# Shaping a nanobody against the toxin RelE

The surface this nanobody covers is mostly helical, with a short stretch of strand along one edge and hydrophobic side chains set among charged and polar ones. It belongs to the addiction module toxin RelE from the Microgenomates group, and the sequence used may be a single domain of that protein.

Target: MFKYEFTSKSLKQLRKLDRNIQFKIINKLDEICSHEKLSANANIEHLTNFKIGEYRTRIGNYRIIFDLENDTLVILKVGHRKDVYK

Starting nanobody: QVQLVESGGGLVQAGGSLRLSCAASGFTYKNRIYHWYRQAPGKEREWVAAIIVRFDITHYADSVKGRFTISRDNAKNTVYLQMNSLKPEDTAVYYCNVELGPGGKGRYNYWGQGTQVTVSS

Structure prediction before any mutation:
């Protein structure tokens, strides 16, 4: 099973989002971590040329950027697609 | 089996305080979003407060901000609602709710049976 961890920076980003988006992000991370393999999650993309992180998943116009460290998703950025790549 | 049990309700005079408890069992407590809702007779169920337990991130309805505090005790797998400065309009059955979603759906909500809070003037 996977775990996830926010950095202090990504947690601050989470706290700034509207509460319903916060709920969707937490529920999405719980969903992703409920599978035995990351590949079982249909909406995860491997980023090949971005220095901001290894993986991306989306919820509407919002994005979650993370690295995979062993069995832990390290959440690097969360936010609206207009802001998250900056 | 998922189970939520509310307690701590009762009769209290206006201006008083109560602390509600929601004891959770049958699932992994920590990575969850808990809500309190309330329903007065003849009214629709109203959202009151939420906590993202892992990060202690809290949200409140405007009608209860500054008077109610949602919190948790991870050792007891319990979420609390501290209700201060109670008003007669706070009279309702209070329900605990947790959002669970196996297989990525995130749309299964489990409800407790509720606890009655009555605030007399």
């Amino acid at each position: 099973m996977f775990k996830y961890e926010f950095t202090s920076k990504s947690l601050k980003q989470l706290r700034k989002l509207d509460r319903n988006i916060q709920f969707k992000i937490i529920n999405k991370l719980d969903e992703i971590c409920s599978h035995e393999k990351l590949s079982a999650n249909a909406n995860i993309e491997h980023l090949t040329n971005f220095k901001i992180g290894e993986y991306r998943t989306r919820i509407g116009n919002y994005r979650i950027i993370f690295d995979l460290e062993n069995d832990t998703l390290v959440i690097l950025k969360v936010g609206h697609r207009k802001d998250v790549y900056k | 089996q998922v189970q939520l049990v509310e307690s701590g309700g009762g009769l209290v005079q206006a201006g008083g305080s109560l602390r509600l408890s929601c004891a959770a069992s049958g699932f992994t407590y920590k990575n969850r979003i808990y809500h309190w809702y309330r329903q007065a007779p003849g009214k629709e169920r109203e959202w009151v407060a939420a906590i993202i337990v892992r990060f202690d991130i809290t949200h409140y309805a405007d009608s209860v901000k500054g008077r109610f505090t949602i919190s948790r005790d991870n050792a007891k797998n319990t979420v609390y609602l501290q209700m201060n400065s109670l008003k007669p309009e706070d009279t309702a059955v209070y329900y605990c709710n947790v959002e669970l979603g196996p297989g990525g759906k995130g749309r299964y909500n489990y409800w407790g049976q509720g606890t009655q809070v009555t605030v007399s003037s």

Residues are numbered sequentially along each chain, not by an antibody scheme. At the start, binder Ile33, His35, Ala50, Ile52 and His59 gather around target Phe23, while binder Arg54 and Phe55 reach the strand from CDR2. All structures and outcomes here are computed, with a model's score for the interface standing in for laboratory measurement.

## 1. I52R, H59S and G104Y

What happens when I52R and H59S in CDR2 join G104Y in CDR3? The result is a large predicted loss, and the starting design remains the current lead. Binder Ile52 lies against target Phe23 and Ile26, while binder His59 touches target Arg19 and Phe23 and hydrogen-bonds to Gln22. The variant cannot be placed with confidence. A charge on a hydrophobic patch and a missing ring are both plausible causes, but neither is isolated.

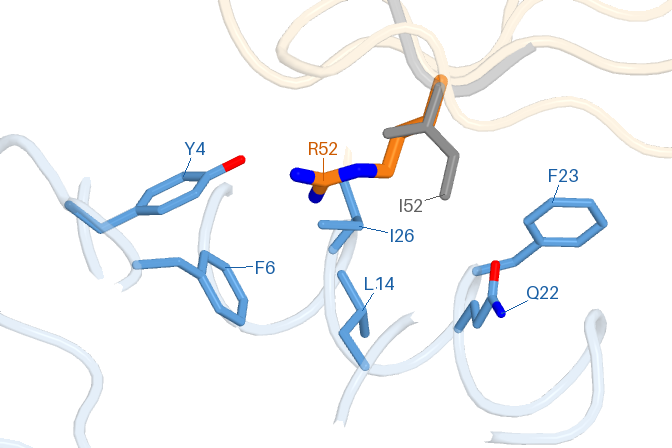
I52R is laid onto the earlier design's pose, with the old side chain gray, the new one orange and target residues, including Phe23 and Ile26, blue. Only one of the repeated predictions is pictured each time, with dashes for its possible hydrogen bonds; the text counts only contacts that most of the models share.

## 2. G103R

Does G103R, at the rim of the interface in CDR3, matter? It does: the variant is expected to be a stronger binder and becomes the current lead. The glycine only grazes target Glu31, and the arginine finds no lasting partner, so the contacts do not explain the gain.

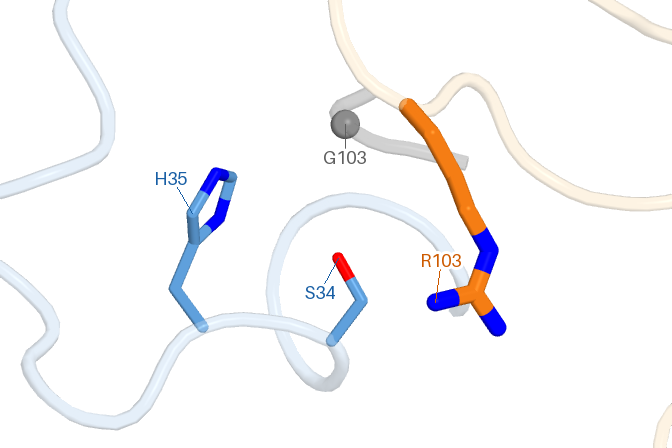
G103R is shown with target Ser34 and His35.

## 3. E99I, G101T and R107P

How does CDR3 take E99I, G101T and R107P together? The design is far superior by the score, and all three are carried forward. Binder Glu99 and Arg107 give up their hydrogen bonds to target Asn27, which the new isoleucine only brushes. In exchange, binder Thr101 rests on target Glu31, and both it and binder Gly104 form backbone hydrogen bonds to target Ser34. Binder Phe55 also trades target Ile26 for Leu14 in this model. The loop may be settling into a better shape, perhaps stiffened by proline, though no single substitution can take the credit.

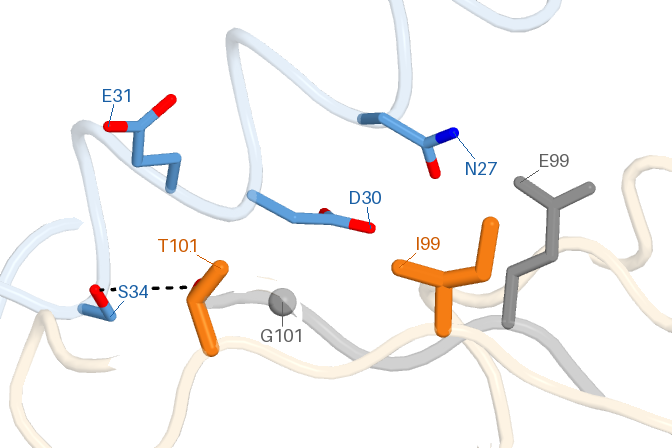
G101T and E99I are shown with target Asn27, Asp30, Glu31 and Ser34.

## 4. R54K

Can R54K change anything while keeping the positive charge? Yes, it brings a predicted gain and joins the current lead. Both side chains form a salt bridge with target Glu5. Arginine also hydrogen-bonds to the backbone of target Tyr4, whereas lysine lies against that residue, so its slimmer tip may fit the strand better.

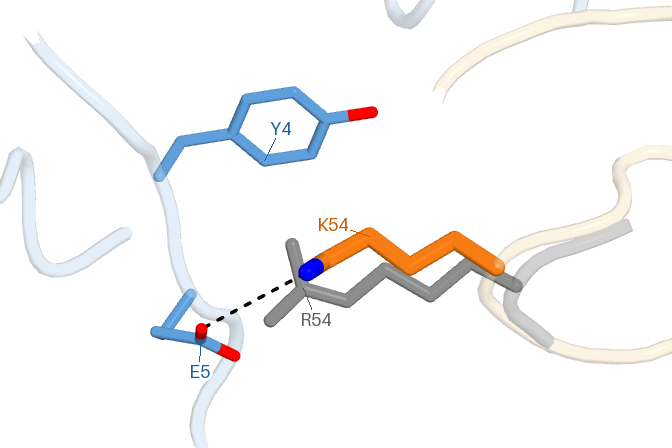
R54K is shown with target Tyr4 and Glu5.

## 5. H59A

What follows when H59A trims a CDR2 ring to a methyl group? The variant is far less likely to bind, by the model, and is dropped. Histidine spans target Arg19 and Phe23 and hydrogen-bonds to Gln22. Alanine offers neither that reach nor a polar group, which may be why no reliable pose emerges.

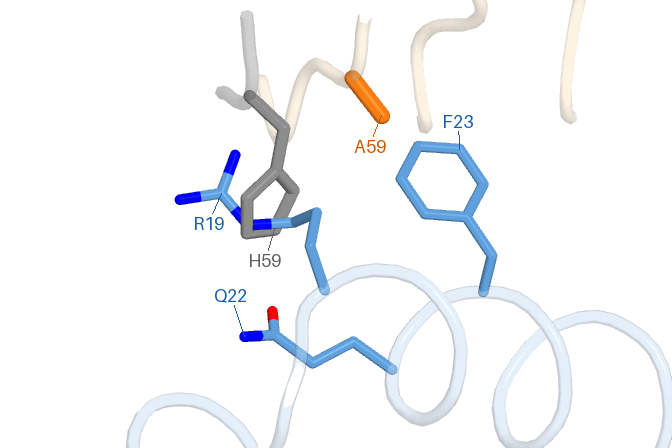
H59A is shown with target Arg19, Gln22 and Phe23.

## 6. H35N

Can an amide stand in for a CDR1 histidine, as in H35N? The predicted loss is large, so histidine stays. Its ring sits against target Phe23, which asparagine hardly reaches. Binder His59 also loses that phenylalanine, and binder Thr101 loses its bond to target Ser34, suggesting that this ring supports the wider interface.

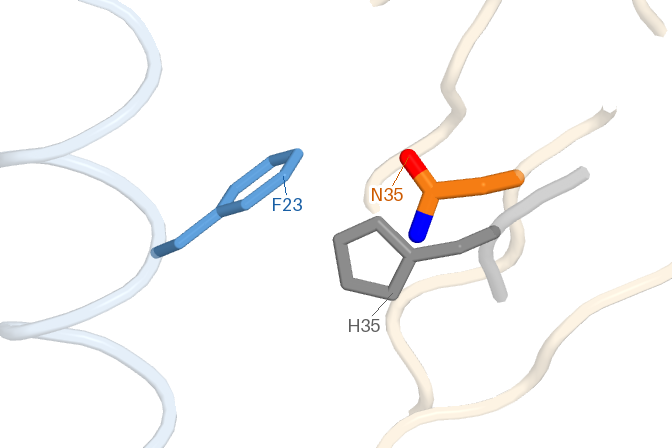
H35N is shown with target Phe23.

## 7. R32K

What does R32K do in CDR1? The score is essentially level, and the current lead keeps arginine. Lysine preserves the salt bridge with target Asp30 and adds some packing there, so either positive side chain seems to serve.

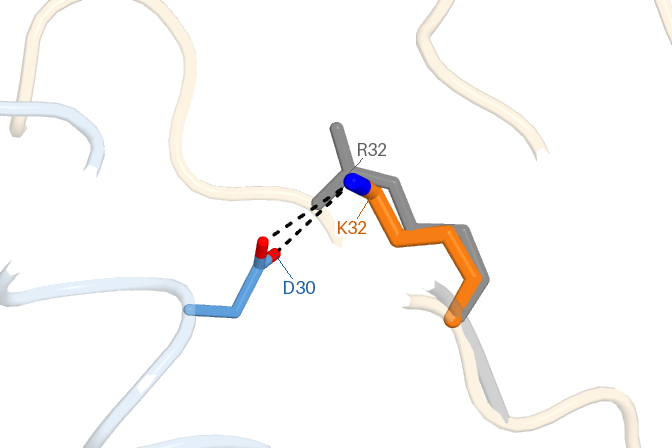
R32K is shown with target Asp30.

## 8. I33Y, K54L and I57Y

How do I33Y, K54L and I57Y fare as a group? This is expected to be a much weaker binder, and it is set aside. In the current lead, binder Ile33 covers target Phe23 and Ile26, and binder Ile57 meets target Arg15. Tyrosines might crowd those sites, and leucine cannot replace the salt bridge to target Glu5. With no trustworthy pose, the cause stays open.

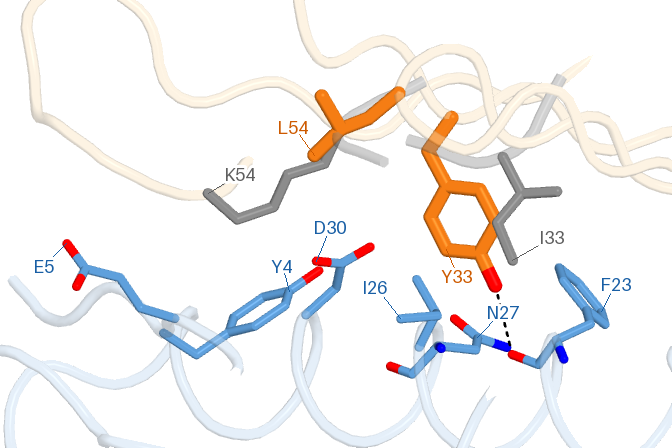
I33Y and K54L are shown with target residues including Tyr4, Glu5, Phe23 and Ile26.

## 9. I33V, K54R and F55Y

What about three conservative substitutions, I33V, K54R and F55Y? The combination is inferior by the score and is not kept. Valine still meets target Phe23 and Ile26, and arginine still pairs with target Glu5. In the current lead, binder Phe55 contacts target Tyr4, Phe6, Leu11, Leu14 and Ile26, with a backbone hydrogen bond to Arg15. Tyrosine retains only target Phe6 and Leu11, adding a hydrogen bond to the Phe6 backbone. The CDR3 bonds to target Ser34 vanish too, so several things may contribute.

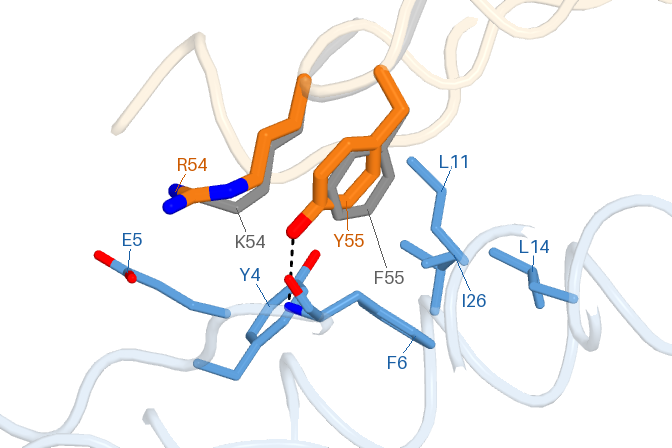
F55Y and K54R are shown with target Tyr4, Glu5, Phe6, Leu11, Leu14 and Ile26.

## 10. K54R, F55Y and Y108K

Do K54R and F55Y behave differently alongside Y108K? There is again a predicted loss, and the current lead stands. Binder position 108 has no stable contact either way, and binder Tyr55 again covers less than phenylalanine. A new salt bridge from binder Arg103 to target Glu36 apparently cannot compensate, while the hydrogen bonds to target Ser34 give way to packing alone.

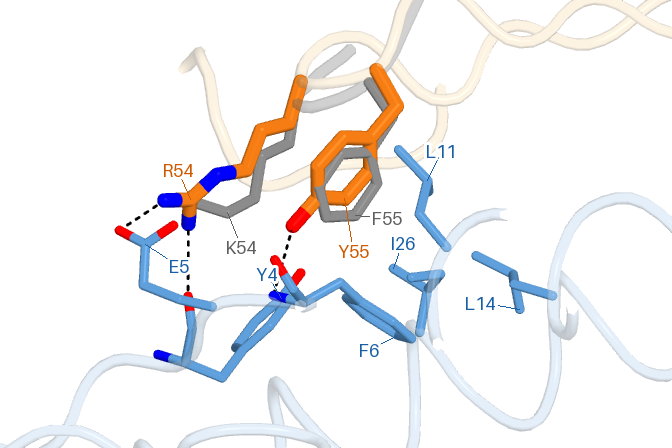
F55Y and K54R are shown with target residues including Tyr4, Glu5, Phe6 and Leu11.

## 11. N31I, K54R and I99F

Where do N31I, K54R and I99F take the design? It becomes far less likely to bind, by the model, and none is retained. Binder Phe99 now leans on target Asn27, and binder Arg32 and Arg103 pick up contacts. However, binder positions 31, 54 and 55 all lose touch with target Tyr4. Loosening the hold on the strand may cost more than the new packing returns.

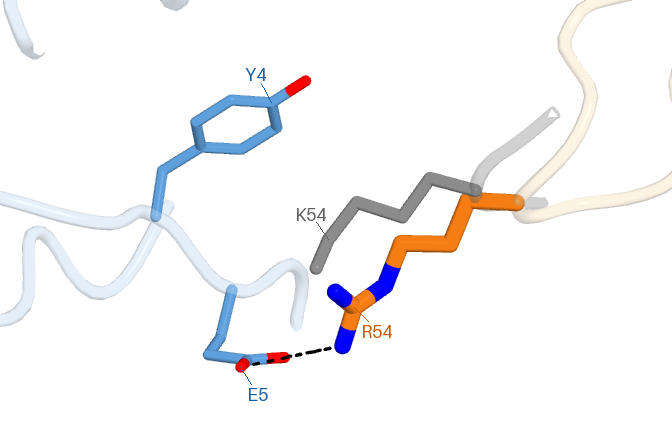
K54R is shown with target Tyr4 and Glu5.

## 12. I57S

Does I57S, a small polar replacement in CDR2, suit the neighboring target Arg15? The variant is far inferior by the score and is discarded. Isoleucine lies against that arginine, and with serine the binder has no dependable placement. Arginine has a long hydrocarbon stem, which probably favors a nonpolar partner here.

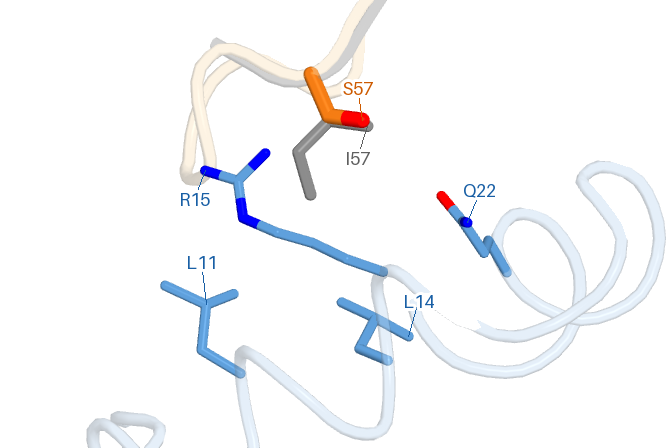
I57S is laid onto the earlier design's pose beside target Leu11, Leu14, Arg15 and Gln22.

## 13. I57D

What if I57D offers the same arginine an opposite charge? A much weaker binder is expected, so isoleucine stays. Again the pose is uncertain, leaving no evidence of a salt bridge. Aspartate and serine both remove hydrophobic bulk, which seems to be what this position supplies.

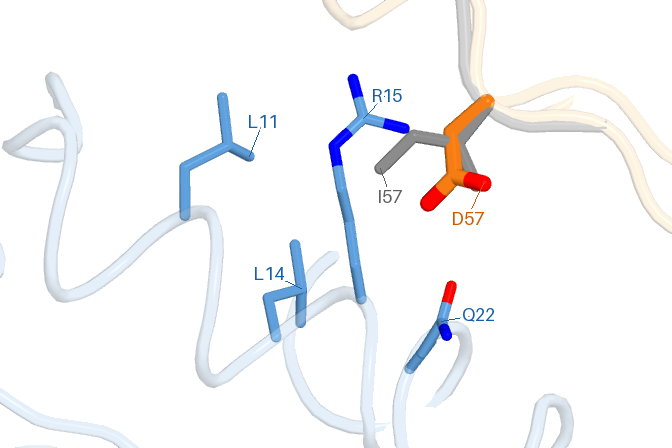
I57D is laid onto the earlier design's pose beside target Leu11, Leu14, Arg15 and Gln22.

## 14. R103Y

How does CDR3 respond when R103Y exchanges a charge for a ring? The variant is about as likely to bind, by the model, and arginine is retained. Both residues merely skim target Ser34, suggesting that the earlier gain over glycine does not require a positive charge.

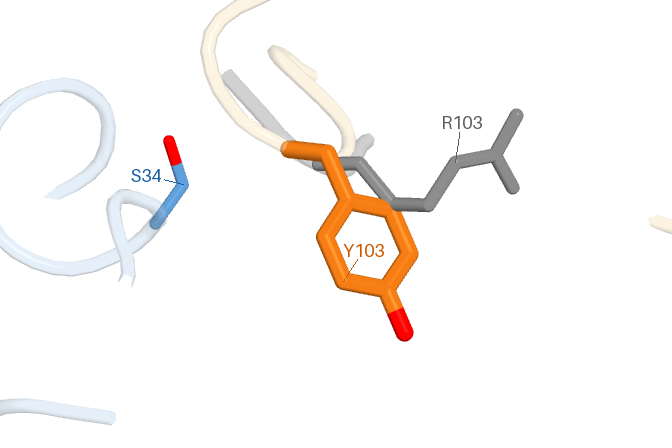
R103Y is shown with target Ser34.

## 15. Y29I, F55Y and K105E

What comes of F55Y in the company of Y29I and K105E? There is no clear predicted change, and the current lead holds. Binder positions 29 and 105 make no steady contacts before or after. Binder Tyr55 again swaps broad packing for a bond to the backbone of target Phe6, and binder Arg32 loses its salt bridge to target Asp30. Tyrosine can thus be tolerated, and the losses in trials 9 and 10 may owe more to K54R or the broken bonds to target Ser34.

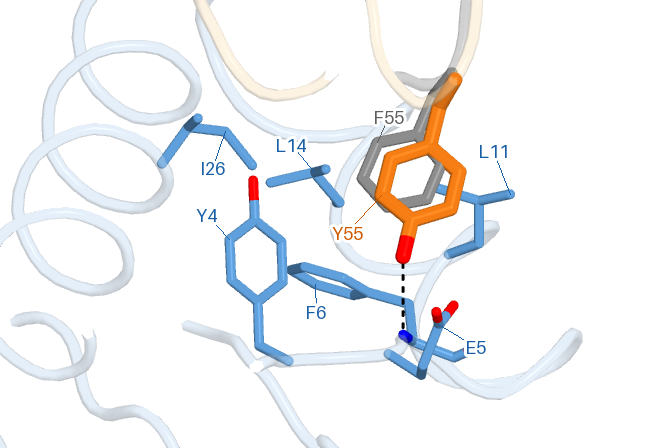
F55Y is shown with target residues including Tyr4, Phe6, Leu11, Leu14 and Ile26.

## 16. H59Y

Can the larger ring of H59Y do the histidine's job? The outcome is a large predicted loss, and histidine remains. Tyrosine keeps the contacts with target Arg19 and Phe23 and the hydrogen bond to Gln22. Elsewhere, though, binder Phe55 loses target Leu11 and its bond to Arg15, and binder Arg32 loses its salt bridge. The extra bulk may nudge the whole binder out of position.

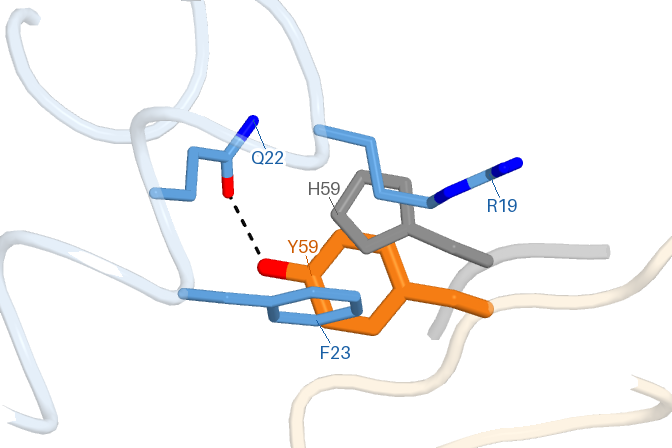
H59Y is shown with target Arg19, Gln22 and Phe23.

## What this target wants from a binder

The best design comes from trial 4 and carries R54K, E99I, G101T, G103R and R107P. It is expected to be a much stronger binder than the start, and its interface is modelled with confidence.

Final nanobody: QVQLVESGGGLVQAGGSLRLSCAASGFTYKNRIYHWYRQAPGKEREWVAAIIVKFDITHYADSVKGRFTISRDNAKNTVYLQMNSLKPEDTAVYYCNVILTPRGKGPYNYWGQGTQVTVSS

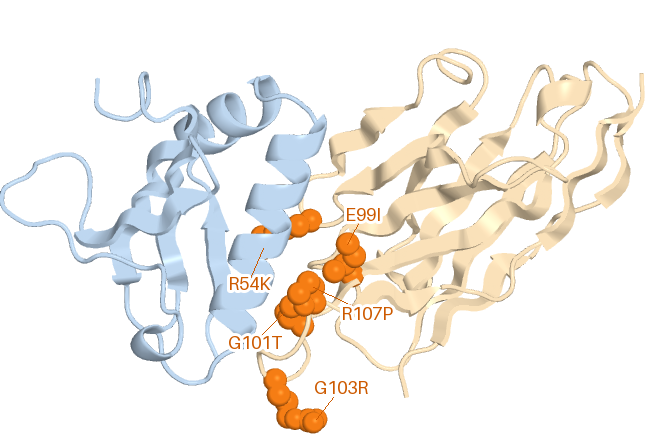
The final complex has the target in pale blue and the binder in pale orange, with side chains that differ from the start as orange spheres.

The predictions favor a snug, largely nonpolar cover over target Phe23 and Ile26, supplied by binder Ile33, Trp47, Ala50 and Ile52 together with histidines at 35 and 59. Binder position 59 appears to need a modest ring that can hydrogen-bond, and position 57 a hydrophobic side chain against target Arg15.

Along the strand, they favor lysine over arginine at binder position 54, facing target Tyr4 and Glu5, while at 55 phenylalanine packs broadly and tyrosine can be tolerated. In CDR3 they favor Ile99, Thr101 and Pro107 as a set, with backbone hydrogen bonds to target Ser34. The binder's rim is more forgiving, accepting arginine or lysine at 32 and arginine or tyrosine at 103.

By the same predictions, the changes to avoid in the binder are shrinking either histidine, enlarging His59, putting a small polar or acidic residue at 57, and gaining peripheral contacts at the expense of those with target Tyr4 or Ser34.